# An antibody Fv against MlaB from Micromonosporaceae

The surface covered by this binder was a largely helical face of the target, bordered by a loop carrying acidic side chains. The target was MlaB, the STAS-domain component of the Mla ABC transporter that maintains outer membrane lipid asymmetry.

Target sequence: MNHDTRAVELRDELTIQTAAVEFPRLLAALDKNATVRVGLAGVTEMDTAGLQLLLAVRREARRLGGDAEFHDASDAVRAALAIVHLDDKLRPAGGAG

Starting Fv: VH: EVQLVESGGGLVQPGGSLRLSCAASGFNVRYYAIHWVRQAPGKGLEWVAYIFAYFGQIYYADSVKGRFTISADTSKNTAYLQMNSLRAEDTAVYYCARFYNYPSGTGDAYWGQGTLVTVSS VL: DIQMTQSPSSLSASVGDRVTITCRASQSIRNYLAWYQQKPGKAPKLLIYSASSLQSGVPSRFSGSRSGTDFTLTISSLQPEDFATYYCQQSRNFPYTFGQGTKVEIK

The two are predicted to dock like this:
């Protein structure tokens, strides 16, 4: 059991231009069997590569036996998620993210 | 401790080929972008190539596009620069590097010692 | 491609002088700009990242600033160890590009 929960705040661009810096920084915040909280309030721009980066971080956290939680989505993050979620309108209940 | 060590430089004739290696330690090349940067004798720095193996991103400078190929072998924690159709103007010290290009990053930049490539008749 | 025009190409200065080196980007690069110091036979050393953020372990006499596409490296009081060549580098768009360098020499 871990009492420690790591928190990381992202800000500015989360895009194909910034992925090479952001990915290893987020991976460094991961621990075995632990959840990292990733704050998104400061993200001013996000593209599809940014979304794929967040999903990759969660995948890597789960590989280590933990998870990654994403919090406080900015307007830019919400806009990027809304584009992706339009394809999910017809999904059965219980697939909530 | 993060370290990068270049090898494979040498003397080669025009039209020849060389493969440079960038052996990394202290981090996993799968999760970090690796750059090649060169410097001709007495000249400035020129960015050459980039690989981010995890996402499959690869980019080249126009001066080497079609002649050079960057790759990574994550099982050996090593990046490579295959240089074909070499020209005299490719003569330089070649550095491999891991550096940050993000405004909010706390950036150490890590550079190897460089390996010399001489293209001469 | 984004061209980085660095000036001057060389300068002579005395210990204690204030030195200013400029780079102009051919288009917006936001704050995706780094300054490097390089001494003969050595790899470049990062001084400033994100246009104005001082790298850990770099003396506070070094500072960077941005006005639009114009970037400035300032050394407030030149020291003997500061005689070197300085490069700016943009990382906003591929291909990444360097300025041509500024050699700072002893007067």

All structures were modelled, and whether a substitution helped, hurt or preserved binding was decided by computation, not measurement. Each candidate was made from the template, meaning the best design so far, and compared with it. H: and L: mark the binder's heavy and light chains, each numbered sequentially rather than by an antibody scheme. Target residues have no prefix.

## 1. H:Y54F/H:Y102F

The H:Y54F/H:Y102F variant was predicted to leave the binder much less able to bind the target. In the template, H:Y54 in CDR-H2 lay against F23 and A56 and hydrogen-bonded to E60. H:Y102 in CDR-H3 covered T18, V21 and E22, with hydrogen bonds to E22 and the backbone of R11 and E13.

The candidate could not be placed reliably on the target. Phenylalanine lacks tyrosine's hydroxyl, so lost hydrogen bonding was a plausible cause, although this pair did not show which position mattered.

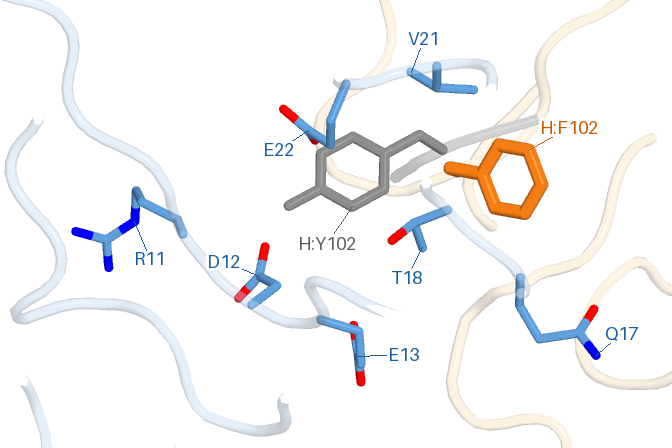
H:Y102F near target R11, E13, T18, V21 and E22, with the old side chain in gray, the new one in orange and target residues in blue. These views use one predicted model apiece and draw its polar contacts as dashes; the discussion ignores those that don't recur across predictions.

## 2. H:Y50V/H:G105F

The computed outcome of H:Y50V/H:G105F was a large loss of binding. H:Y50 in CDR-H2 had only grazed A20, as H:G105 in CDR-H3 had V21, and the candidate gave no dependable binding geometry. Such light contacts did not explain the loss. Shrinking the tyrosine or replacing the flexible glycine with a bulky ring may have disturbed the loops.

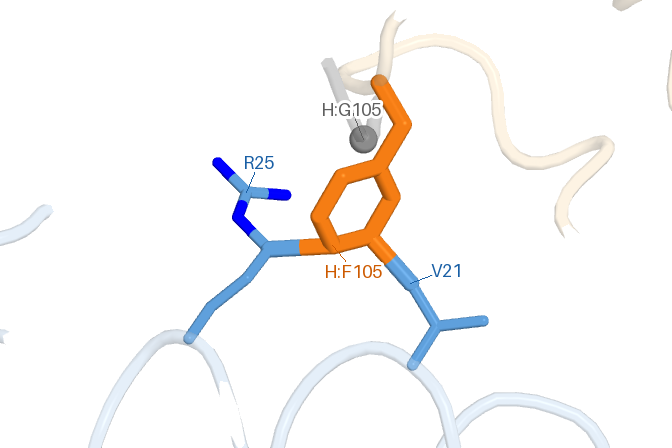
H:G105F with target V21 and R25.

## 3. H:Y100E

In a word, the prediction for H:Y100E was better. This CDR-H3 position rested against V21 both before and after. Glutamate can offer its methylenes to a nonpolar neighbor while leaving its charge in solvent, but no new interaction accounted for the gain. The candidate became the template.

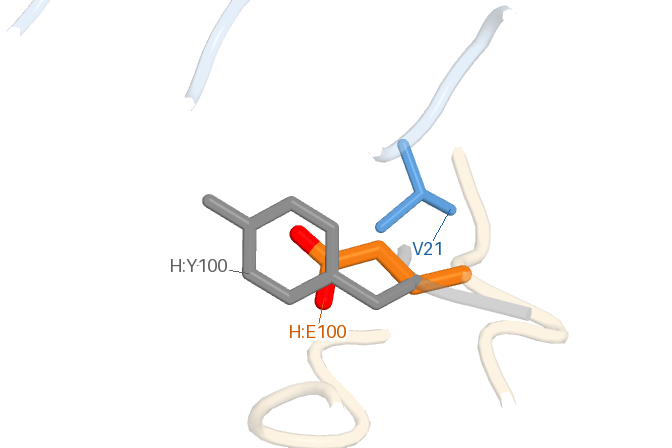
H:Y100E beside target V21.

## 4. H:E100P

The H:E100P variant was expected to leave the binder far less able to bind. Proline made only glancing contact with V21, and neighboring H:N101 now leaned on that residue. Unlike tyrosine or glutamate, proline restricts the backbone and has no amide hydrogen, so it may have reshaped CDR-H3. H:E100 stayed.

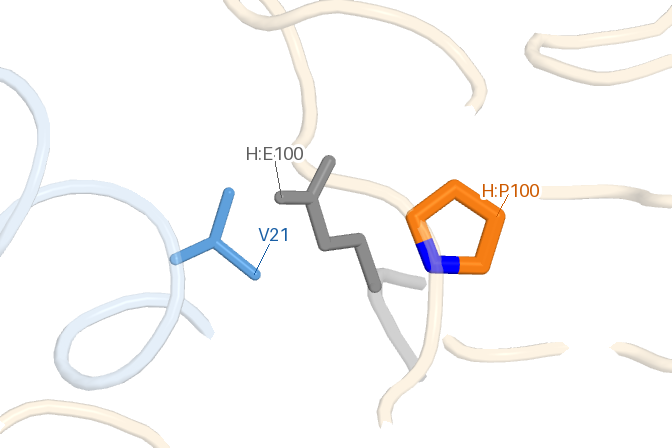
H:E100P beside target V21.

## 5. H:F52V/H:Y102K

The modelled outcome of H:F52V/H:Y102K was no real change in binding. H:F52 in CDR-H2 had spanned A19, A20 and F23, whereas valine just brushed A20. H:Y102 in this template rested on V21. Lysine there lay along T18, V21 and E22, formed a salt bridge with E22 and hydrogen-bonded to the backbone of R11 and E13.

A cation suited this acidic edge and may have offset the lost packing, but the two effects were not separated. Neither substitution was carried forward.

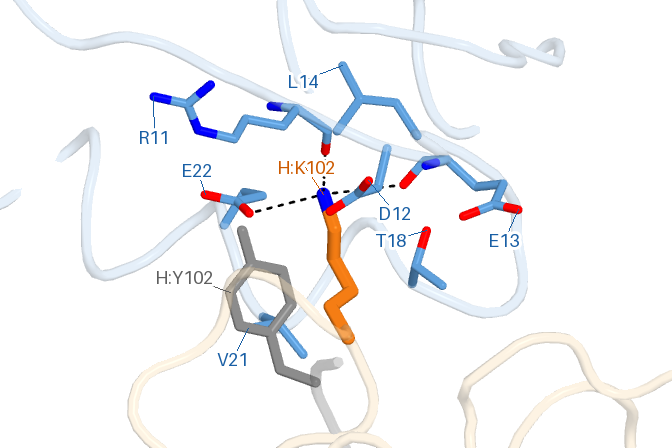
H:Y102K among target R11, E13, T18, V21 and E22.

## 6. H:F55R/H:Y59F

Summed up briefly, H:F55R/H:Y59F was predicted to be much worse. Both positions were in CDR-H2, where H:F55 had sat against F23, Q52, L53 and A56, and H:Y59 against I16. No trustworthy complex emerged for the candidate. Putting a charge into a mostly nonpolar patch seemed the likelier problem, though removal of the H:Y59 hydroxyl could not be excluded.

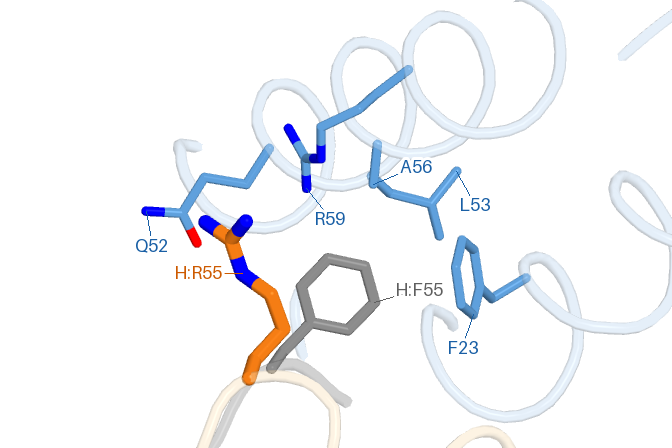
H:F55R, with the variant laid onto the earlier design's pose, near target F23, Q52, L53, A56 and R59.

## 7. H:Q57R/H:N101I

The H:Q57R/H:N101I variant was predicted to leave the binder better able to bind the target. H:Q57 in CDR-H2 had contacted I16. Arginine kept that contact, reached A49 and hydrogen-bonded to Q52, a good use of its long aliphatic stem and polar tip. In CDR-H3, H:N101 had skimmed V21, while isoleucine had no lasting contact with the target.

The contacts pointed toward the arginine, but neither substitution was tried alone. Both joined H:Y100E in the new template.

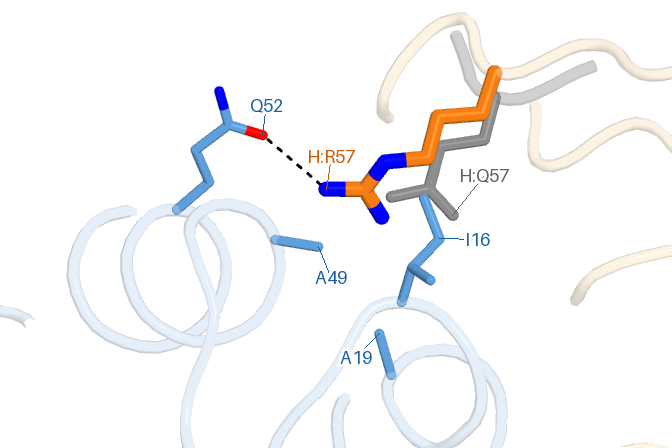
H:Q57R with target I16, A19, A49 and Q52.

## 8. H:S104P

The predicted outcome of H:S104P was a loss of binding. The serine in CDR-H3 had hydrogen-bonded to E22. Proline instead pressed against E22 and R25 and made a backbone hydrogen bond to R25. Elsewhere, H:Y54 gained a hydrogen bond to R59 and H:F52 lost contact with A19. The new interactions apparently did not repay the loss of a donor to E22, or the stiffening of the loop.

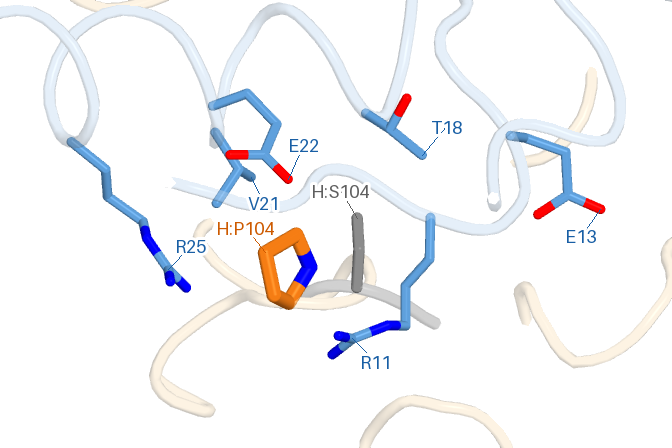
H:S104P near target T18, V21, E22 and R25.

## 9. H:Y54S/L:Y32I

The short verdict on H:Y54S/L:Y32I was much worse predicted binding. Serine at H:54 barely reached F23 and gave up both A56 and the hydrogen bond to E60. L:Y32 in CDR-L1 had covered E13, Q17 and T18 and hydrogen-bonded to E13, whereas isoleucine made no consistent contact.

H:Y50 picked up packing and a backbone hydrogen bond at I16, and H:F55 reached A19. These gains evidently fell short of replacing the tyrosines, either of which could have driven the result.

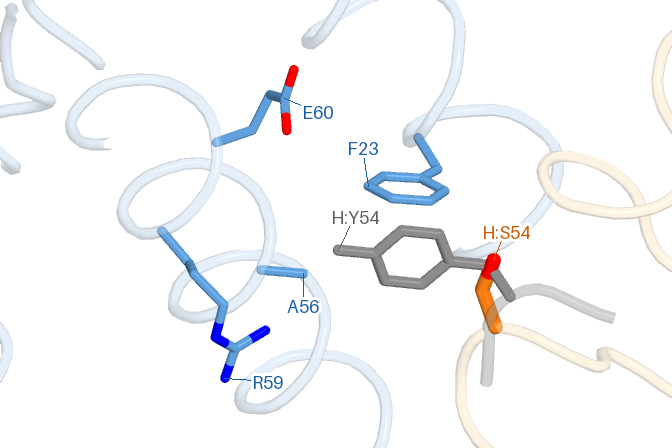
H:Y54S with target F23, A56, R59 and E60.

## 10. H:Y31F/H:F52G

The H:Y31F/H:F52G variant was expected to leave the binder much less able to bind. H:Y31 in CDR-H1 had rested on F23 and L27, and H:F52 on A19, A20 and F23. The candidate's position on the target was too uncertain to interpret. Phenylalanine preserved the ring at H:31, while glycine removed the whole side chain at H:52, making the latter the stronger suspect.

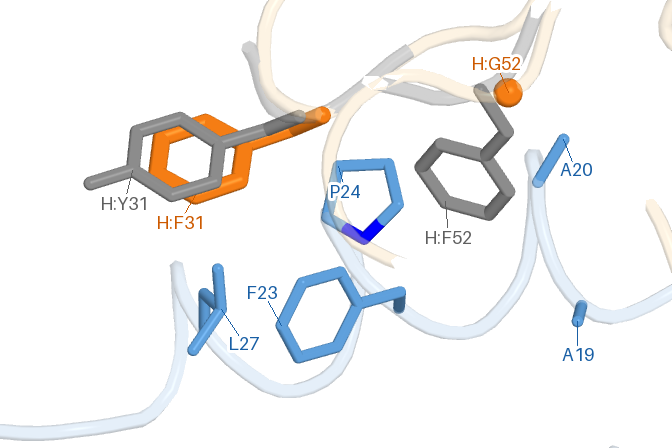
H:Y31F and H:F52G with target A19, A20, F23, P24 and L27.

## 11. H:Y31P

The computed outcome of H:Y31P was essentially unchanged binding. Proline met F23 and L27 just as tyrosine had. This suggested that nonpolar contact was sufficient here, without an aromatic ring or hydroxyl, and added to the suspicion of H:F52G in the previous candidate. The template kept H:Y31.

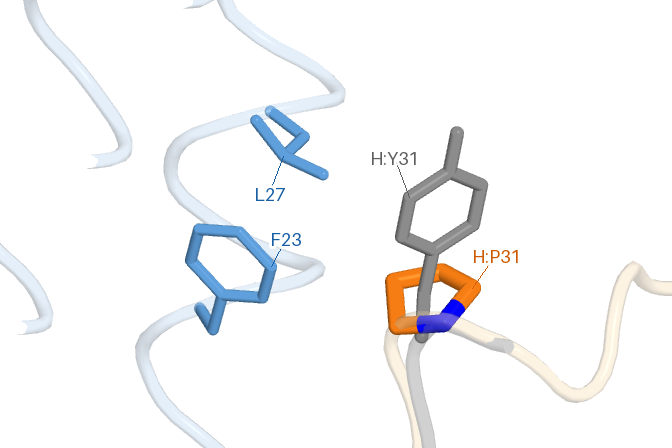
H:Y31P against target F23 and L27.

## 12. H:Y54F

Put simply, H:Y54F on its own was predicted to be far worse. Phenylalanine stayed on F23 but lost contact with A56 and E60, including the hydrogen bond. Because only the hydroxyl had been removed, its bond to E60 probably helped seat the ring. Serine had offered a hydroxyl without the reach, and phenylalanine a ring without the donor.

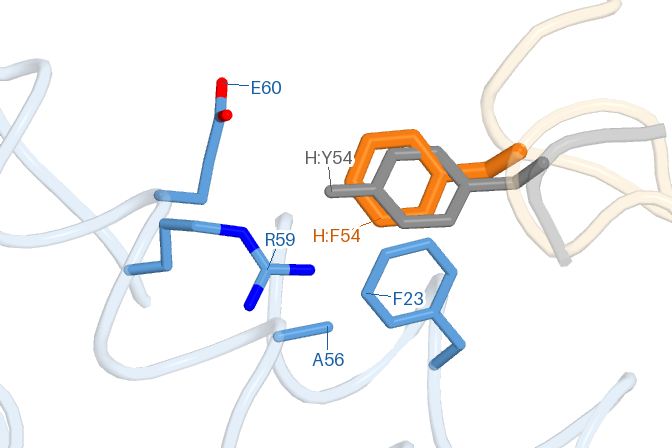
H:Y54F with target F23, A56, R59 and E60.

## 13. H:Y54F/L:S91L

The H:Y54F/L:S91L variant was likewise modelled as much less able to bind. This time H:F54 touched both F23 and A56, but the bond to E60 was still absent. L:S91 in CDR-L3 had lightly touched Q17, and leucine made no stable contact. H:P103 gained packing on D12. Since H:Y54F alone had produced a large predicted loss, the effect of L:S91L remained unclear.

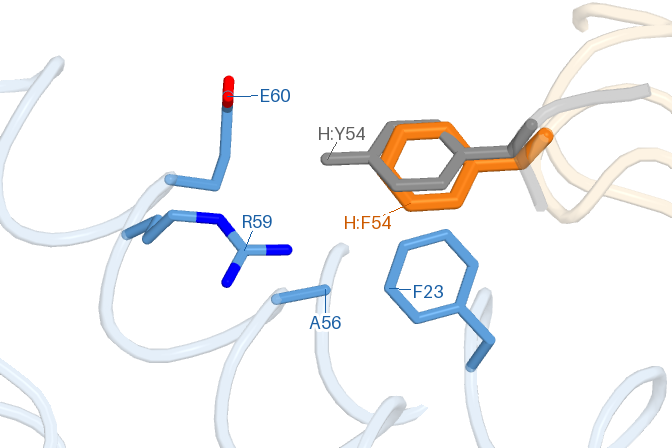
H:Y54F from this candidate, near target F23, A56, R59 and E60.

## 14. L:R92L

The predicted outcome of L:R92L was a large loss of binding. Leucine kept this CDR-L3 position's backbone hydrogen bond to Q17 but could not reproduce arginine's salt bridge with E45. A new hydrogen bond from H:Y54 to R59 did not compensate. With the backbone interaction preserved, the missing charge pair was the likely explanation.

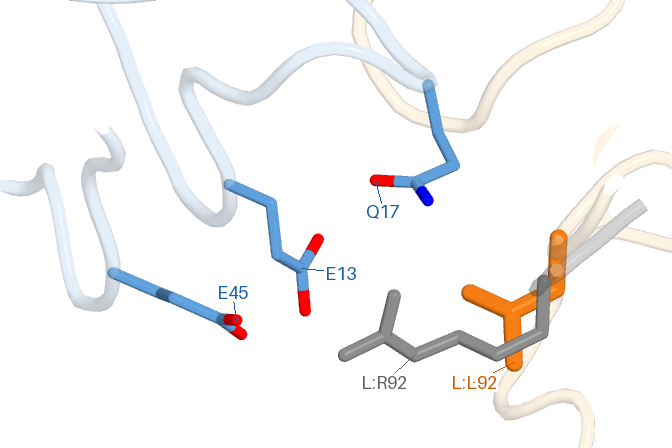
L:R92L with target E13, Q17 and E45.

## 15. H:F52L

In a word, the prediction for H:F52L was worse. Leucine held on to A20 but lost A19 and F23, while H:Y50 gained packing on A20. Hydrophobicity alone seemed insufficient without the breadth of the ring. This agreed with the glycine candidate, and with the idea that H:Y102K had masked a cost of valine.

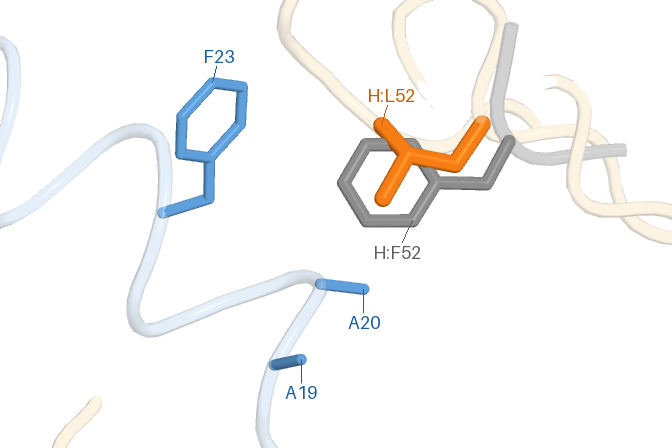
H:F52L with target A19, A20 and F23.

## The resulting design

The best design was candidate 7, carrying H:Q57R/H:Y100E/H:N101I. It was predicted to bind far better than the starting Fv, with moderate confidence in the modelled interface.

Final Fv: VH: EVQLVESGGGLVQPGGSLRLSCAASGFNVRYYAIHWVRQAPGKGLEWVAYIFAYFGRIYYADSVKGRFTISADTSKNTAYLQMNSLRAEDTAVYYCARFEIYPSGTGDAYWGQGTLVTVSS VL: DIQMTQSPSSLSASVGDRVTITCRASQSIRNYLAWYQQKPGKAPKLLIYSASSLQSGVPSRFSGSRSGTDFTLTISSLQPEDFATYYCQQSRNFPYTFGQGTKVEIK

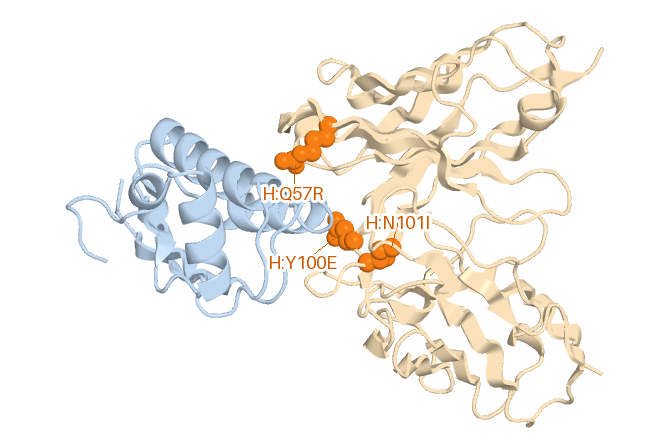
The whole final complex, with the target in pale blue, the binder in pale orange and side chains that differ from the start as orange spheres.

## What the predictions favored

On the helical face, the predictions favored aromatic side chains around F23: a broad ring at H:52 for A19 and A20, and tyrosine at H:54 to reach E60. H:F55 covered L53 and A56, although it was changed only in a pair. H:31 accepted proline as well as tyrosine. Arginine at H:57, introduced with H:N101I, linked I16 to A49 and Q52.

Along the acidic edge, the models favored cations and hydrogen-bond donors. The clearest cases were L:R92 at E45 and H:S104 at E22. L:R30 also paired with E13 and E45 but was never varied, and L:Y32 bonded to E13. Beside V21, glutamate was preferred at H:100 for reasons the contacts left open.

The changes to avoid were removing the H:Y54 hydroxyl or the L:R92 charge, shrinking H:F52 without compensation, and placing proline at H:100 or H:104. Paired substitutions also gave reason for caution about a charge at H:55, bulk at H:105 and loss of the L:32 tyrosine.